The surface that the binder covered on its target, a DnaJ domain protein from Eubacteriales, was helical and chemically mixed. One stretch carried lysines among small, uncharged side chains, and another carried a series of acidic residues interrupted by a tyrosine and a leucine. The binder was a minibinder of 65 residues.

Target sequence: MFCSVKKGKDKYGETYKFYLCERYRDKETGKIKSSDKYIMTLQYIDFTDIKVSIIAKHIKIVLAKREIVSELEQDLIYDKYLDIREKILERERAKEEEERKRQQEEYNQYREYYKSYSSGFSSGTSSINFDDTTKEVAREFIKLGYRAMAKKYHPDITKDNGEKMKSINEIKDKLENIF

Starting binder sequence: MEKEISPEEFAKLSREERLRYFANLMNDALERNDDDKIEKYAIVRHDVMRKGLTYKEALEKYKAQ

Predicted starting complex, target first:
């Protein structure tokens, strides 16, 4: 006995149909036959956005509608769900990493453009003299930039022991001291 | 009602005893509607019984997520 999953599509996207399958030899014909029992259909979001505990309860409910339910059958379905979930989440992490690399490349090109444009500004000076209105706008600019960077490089996301977050905090402190 | 055992005690269990241990924990968590335990035991069991992690490794991996 094993759990099989068939991929398909509907108007909401990819579908995953779960079956419990049993192969046996037919005593009358001697041929290998299969008994496939439909269990449930899951959507892509059931692997990415829905908690495992909710899916585990759903599996319990679906199997309770059957006349005979064994721990082996439940375990086969749990294992198959978790196997597919892991593959999908690995694929999603890979897509996110590719997007980060693409954004970093765009930022690098943008930075090089603005370096050449900003060459007419005084740089490395500690004597920046803004008027009061500009100082207020500059403080808001720094605050909003800090919040965006802290969200992007949160230690829970970057998995770098908070190294980028430490750098972000230092940058904020230095920028606030320019005025 | 079901008691978690130490990784050291788990290591002494046979494969059948390990399967029974996780089944008892999961059934108890489902009866109590304890979502945190249901999720923990589903993931930890899969890591131990299907992916070959030790119980200690699976518990540490779960806590780190």

All structures and binding outcomes described here were computed, and none was measured. At the start, helices 2 and 3 of the binder met both the basic stretch of the target, around Lys57 and Lys60, and the acidic one, from Glu71 to Glu86. Each variant was made from the best design so far, called the template, and was compared with it.

## Variant 1: Asn33Thr, Glu39Lys, Arg50Ala, Lys51Tyr

In the predictions, Asn33Thr, Glu39Lys, Arg50Ala and Lys51Tyr together appeared to compromise binding. In the template, loop residue Asn33 hydrogen-bonded to target Lys57 and Glu39 rested against target Val52, while Arg50 and Lys51 formed salt bridges with target Asp83 and Glu86, respectively. The variant could not be placed reliably on the target. Removing positive charge opposite acidic residues was a plausible cost, but no single mutation could be blamed. The template was retained.

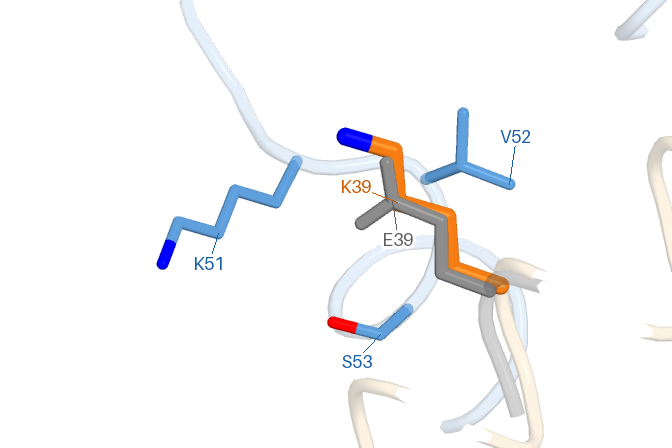
Glu39Lys, overlaid on the template's pose near target Lys51, Val52 and Ser53, with the old side chain gray, the new one orange and target residues blue. These views use one predicted model apiece and draw its polar contacts as dashes; only those that persist from model to model count as bonds in the text.

## Variant 2: Leu30Phe

Here Leu30Phe was examined, and predicted binding to the target was greatly enhanced. On binder helix 2, leucine had lain against target Lys57 and Lys60. Phenylalanine kept those contacts and also reached target Ala56 and Tyr78. Lysine side chains are hydrocarbon for most of their length, so these residues offered a largely nonpolar patch, which the broad ring probably filled better. This variant became the template.

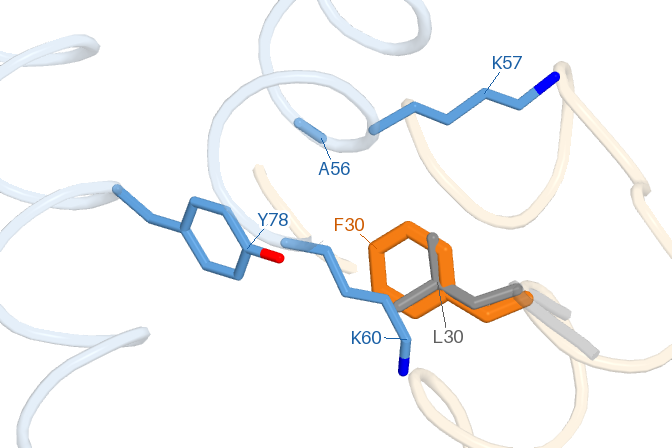
Leu30Phe with target Ala56, Lys57, Lys60 and Tyr78.

## Variant 3: Ile38Phe

Introducing Ile38Phe into the binder sharply decreased its predicted affinity for the target. Ile38, on helix 3, had nestled against target Ser53 and Lys57, whereas the variant had no dependable binding pose. The space that suited isoleucine may have been too tight for a rigid ring. Isoleucine was kept.

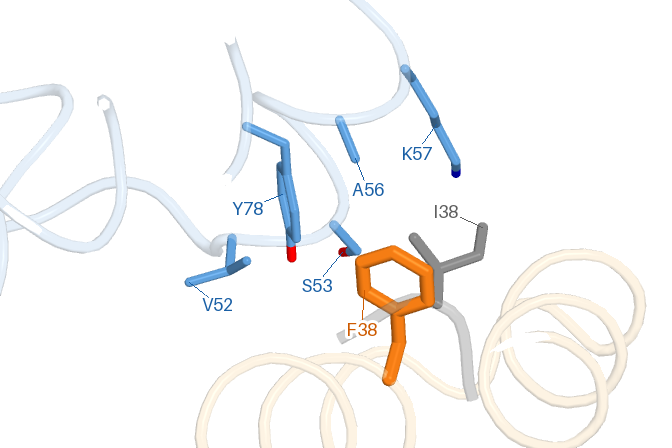
Ile38Phe with target Val52, Ser53, Ala56, Lys57 and Tyr78.

## Variant 4: Arg45His

As modelled, Arg45His appeared to compromise binding severely. From binder helix 3, arginine had formed salt bridges with target Asp75 and Asp79. Histidine still touched Asp75 but made neither bridge. Being shorter and mostly uncharged at neutral pH, it was presumably a poor partner for these carboxylates, and the mutation was discarded.

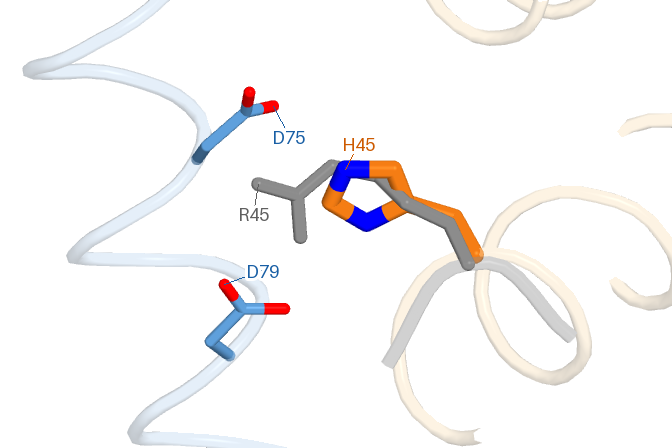
Arg45His with target Asp75 and Asp79.

## Variant 5: Glu39Arg

When Glu39Arg was examined, computed binding was greatly diminished. Glu39, on binder helix 3, had only leaned on target Val52, and the variant could not be positioned with confidence, so the contacts did not explain the loss. One possibility was that the nearby Lys51 and Arg85 of the target favored an acid here and repelled arginine. Glutamate stayed.

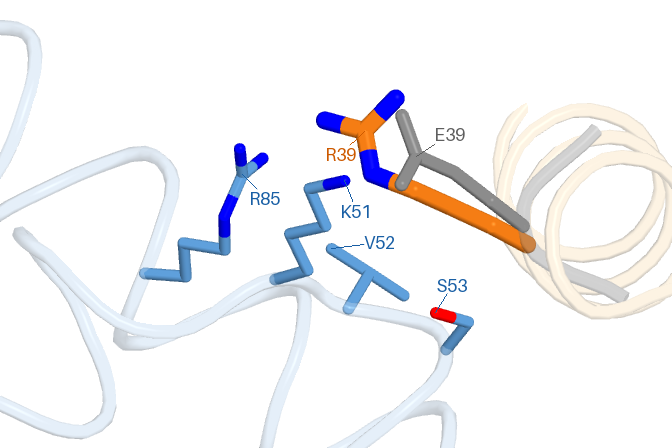
Glu39Arg, overlaid on the template's pose, with target Lys51, Val52, Ser53 and Arg85.

## Variant 6: Arg45Phe

Introducing Arg45Phe greatly decreased the binder's expected affinity. Phenylalanine had no charge with which to replace the salt bridges to target Asp75 and Asp79, and no reliable complex emerged. Taken with the histidine result, this suggested that position 45 needed the reach and positive charge of arginine, which remained in place.

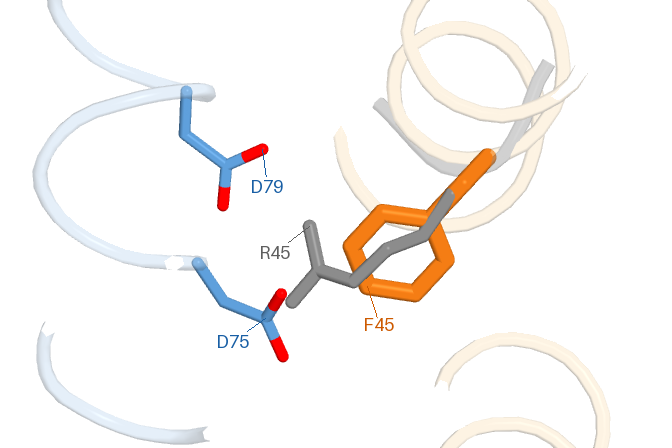
Arg45Phe with target Asp75 and Asp79.

## Variant 7: Ala23Gln, Ala42Gln, His46Asp, Lys61Arg

By computation, the combination of Ala23Gln, Ala42Gln, His46Asp and Lys61Arg appeared to weaken binding greatly. In the template, Ala23 grazed target Glu71, and Ala42 only just reached target Val52 and Leu82. Binder His46 lay against target Asp79, Leu82 and Asp83, hydrogen-bonding to the last, and Lys61 on helix 4 paired with target Glu86. The variant's pose was uncertain. Asp46 would have set a negative charge among the target's acids, a likely penalty, although its effect was not isolated. None of these mutations was kept.

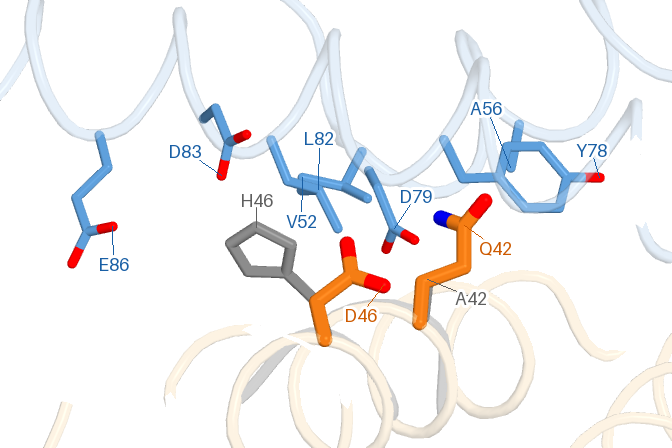
His46Asp and Ala42Gln, overlaid on the template's pose, with target residues including Val52, Asp79, Leu82 and Asp83.

## Variant 8: Phe30His, Ile38Ser, Glu39Asp, Arg45Asp

Here Phe30His, Ile38Ser, Glu39Asp and Arg45Asp were examined together. Predicted binding was much diminished, and no trustworthy pose was found. The mutations put polar groups where Phe30 and Ile38 had packed around target Lys57, shortened the side chain beside target Val52, and reversed the charge facing target Asp75 and Asp79. Any of these changes could have contributed. The template stood.

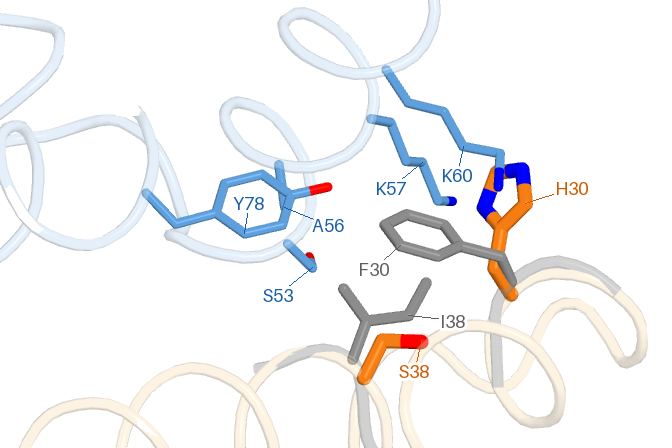
Phe30His and Ile38Ser, overlaid on the template's pose, with target Ser53, Ala56, Lys57, Lys60 and Tyr78.

## Variant 9: Met26Arg

Introducing Met26Arg into the binder increased its predicted affinity. Methionine, on helix 2, had rested on target Tyr78. Arginine preserved that contact and added a salt bridge to target Asp75. The position lay where the tyrosine met the acidic stretch, so a long side chain with a charged tip could probably serve both. This variant became the template.

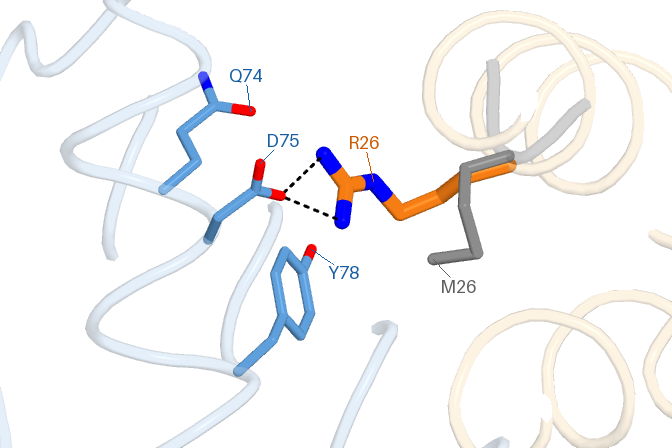
Met26Arg with target Gln74, Asp75 and Tyr78.

## Variant 10: Glu31Asp

In the predictions, Glu31Asp appeared to be roughly neutral. Neither side chain at this helix 2 position made a lasting contact with the target, and shortening it while preserving the charge presumably left the interface undisturbed. The template kept Glu31.

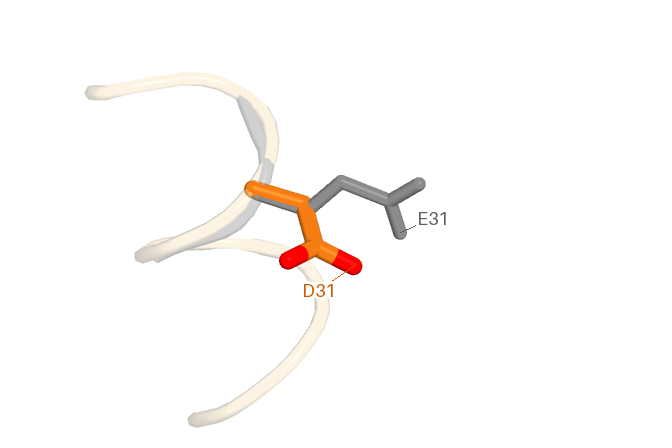
Glu31Asp, with no target residue near enough to be drawn.

## Variant 11: Glu16Asp, Phe30Ile, Asp35Asn, Lys63Ala

Glu16Asp, Phe30Ile, Asp35Asn and Lys63Ala were examined as a set, and modelled binding was greatly diminished. Binder positions 16 and 63 had no stable target contact before or after. Ile30 touched target Lys57 and Lys60 but fell short of Ala56 and Tyr78. On helix 3, Asn35 remained against target Ser53, but the salt bridge to target Lys57 gave way to a hydrogen bond. Binder Asn27 gained a hydrogen bond to target Lys60, evidently too little to compensate. Reduced packing and the lost charge pair were the likeliest causes, though their shares were unknown. The set was discarded.

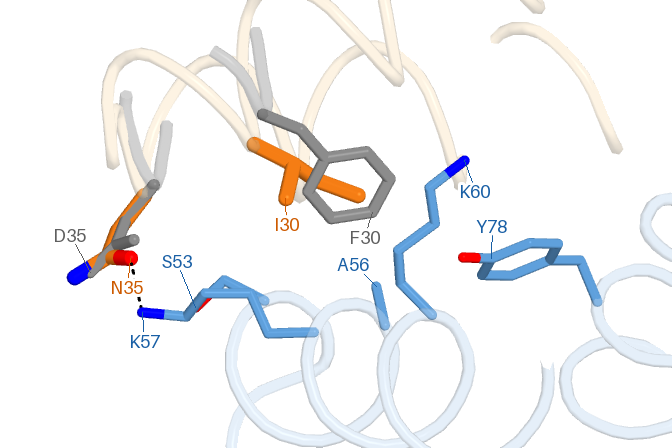
Phe30Ile and Asp35Asn with target Ser53, Ala56, Lys57, Lys60 and Tyr78.

## Variant 12: Arg15Tyr, Arg26Lys, Ala42Ile, Lys63Ala

Introducing Arg15Tyr, Arg26Lys, Ala42Ile and Lys63Ala increased the binder's computed affinity. Positions 15 and 63 made no persistent target contact in either design. Lys26 gave up arginine's contact with target Tyr78 but formed salt bridges with target Glu71 as well as Asp75. Ile42, on helix 3, settled against target Tyr78 and Leu82, where alanine had scarcely reached the surface. Elsewhere, binder Ala23 and Ile43 came to rest on target Glu71 and Leu82, respectively, and Arg50 gained a salt bridge to target Asp79.

Fuller nonpolar packing and added charge pairing plausibly accounted for the gain, but no mutation could be credited alone. All four were carried forward in the new template.

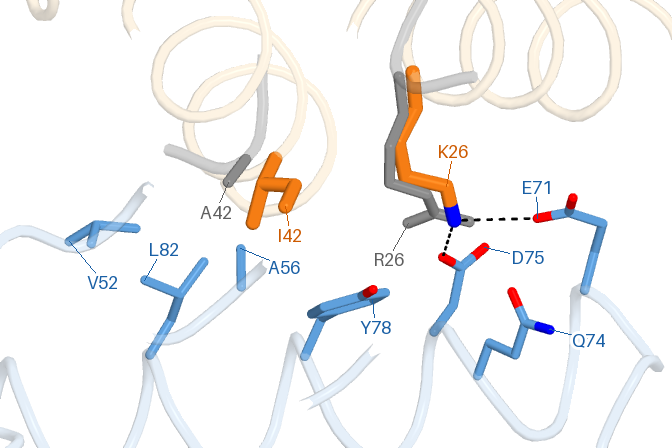
Arg26Lys and Ala42Ile with target residues including Glu71, Asp75, Tyr78 and Leu82.

## Variant 13: Ile43Val

As modelled, Ile43Val appeared to have little effect on binding. At this helix 3 position both side chains touched target Leu82, suggesting that the extra carbon of isoleucine added little. The template kept Ile43.

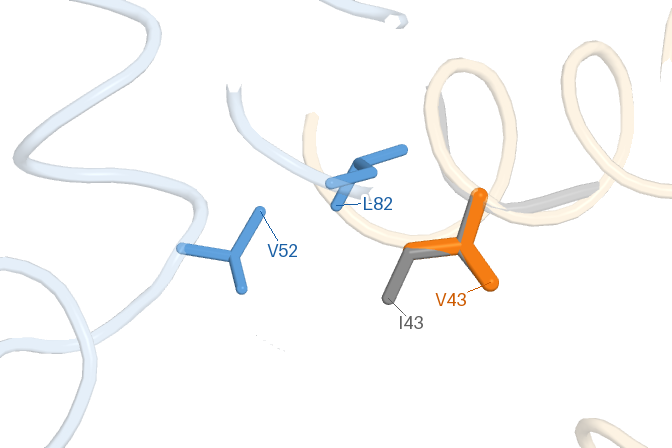
Ile43Val with target Val52 and Leu82.

## Variant 14: Asn27Lys

Here Asn27Lys was examined, and predicted binding was essentially unaffected. Asparagine, on binder helix 2, had hydrogen-bonded to target Glu71, whereas lysine found no steady partner. Binder Phe30 also lost its contact with target Tyr78. The contacts did not explain why these losses were tolerated, but a positive charge near an acid clearly did not guarantee a salt bridge. Asn27 was retained.

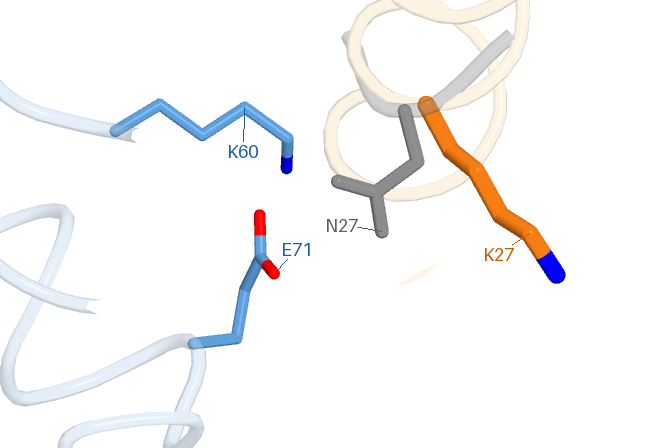
Asn27Lys with target Lys60 and Glu71.

## Variant 15: Phe30Val

Introducing Phe30Val into the binder decreased its predicted affinity. Phenylalanine had spanned target Ala56, Lys57, Lys60 and Tyr78, and valine reached only Lys60. Like the comparison with leucine, this suggested that a smaller nonpolar side chain covered too little of the patch. The template was unchanged.

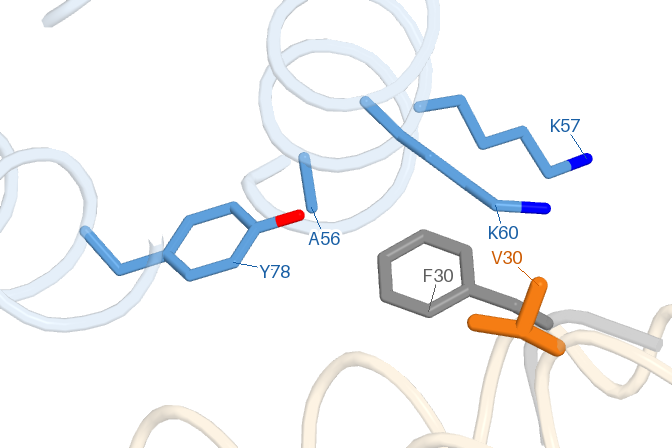
Phe30Val with target Ala56, Lys57, Lys60 and Tyr78.

## The resulting design

Variant 12 was the best design overall and was predicted to bind far better than the starting binder, with a confidently modelled interface. It differed from the start by Arg15Tyr, Met26Lys, Leu30Phe, Ala42Ile and Lys63Ala.

Final binder sequence: MEKEISPEEFAKLSYEERLRYFANLKNDAFERNDDDKIEKYIIVRHDVMRKGLTYKEALEKYAAQ

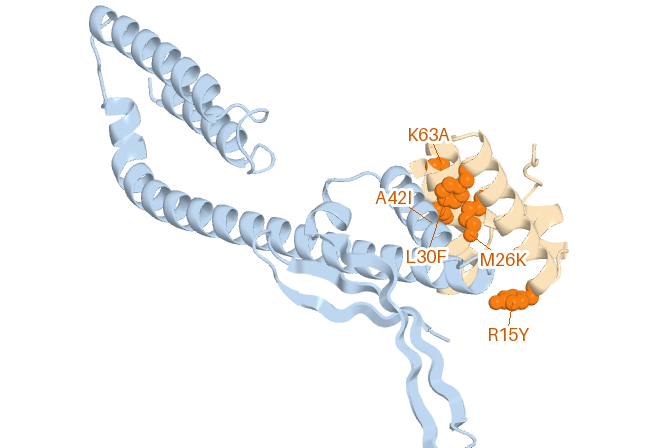
The whole final complex, with the target pale blue, the binder pale orange and side chains that differ from the start as orange spheres.

The predictions favored closely fitted nonpolar side chains on the binder: phenylalanine at 30 across target Ala56, Lys57, Lys60 and Tyr78, and isoleucine at 38 against target Ser53 and Lys57. Isoleucine at 42, tested only in combination, covered target Tyr78 and Leu82, and either isoleucine or valine served at 43.

Around this packing, they favored complementary charge. The target's acidic stretch was met by lysine or arginine at binder position 26 and arginine at 45, supported by His46, Arg50 and Lys51, which were never mutated alone. Its basic stretch was met by binder Asp35 and Glu39, while positions 27 and 31 tolerated the changes tried. The predictions argued against shrinking residue 30, placing a bulky ring at 38, making 39 positive, and removing positive charge or adding acids opposite the target's carboxylates.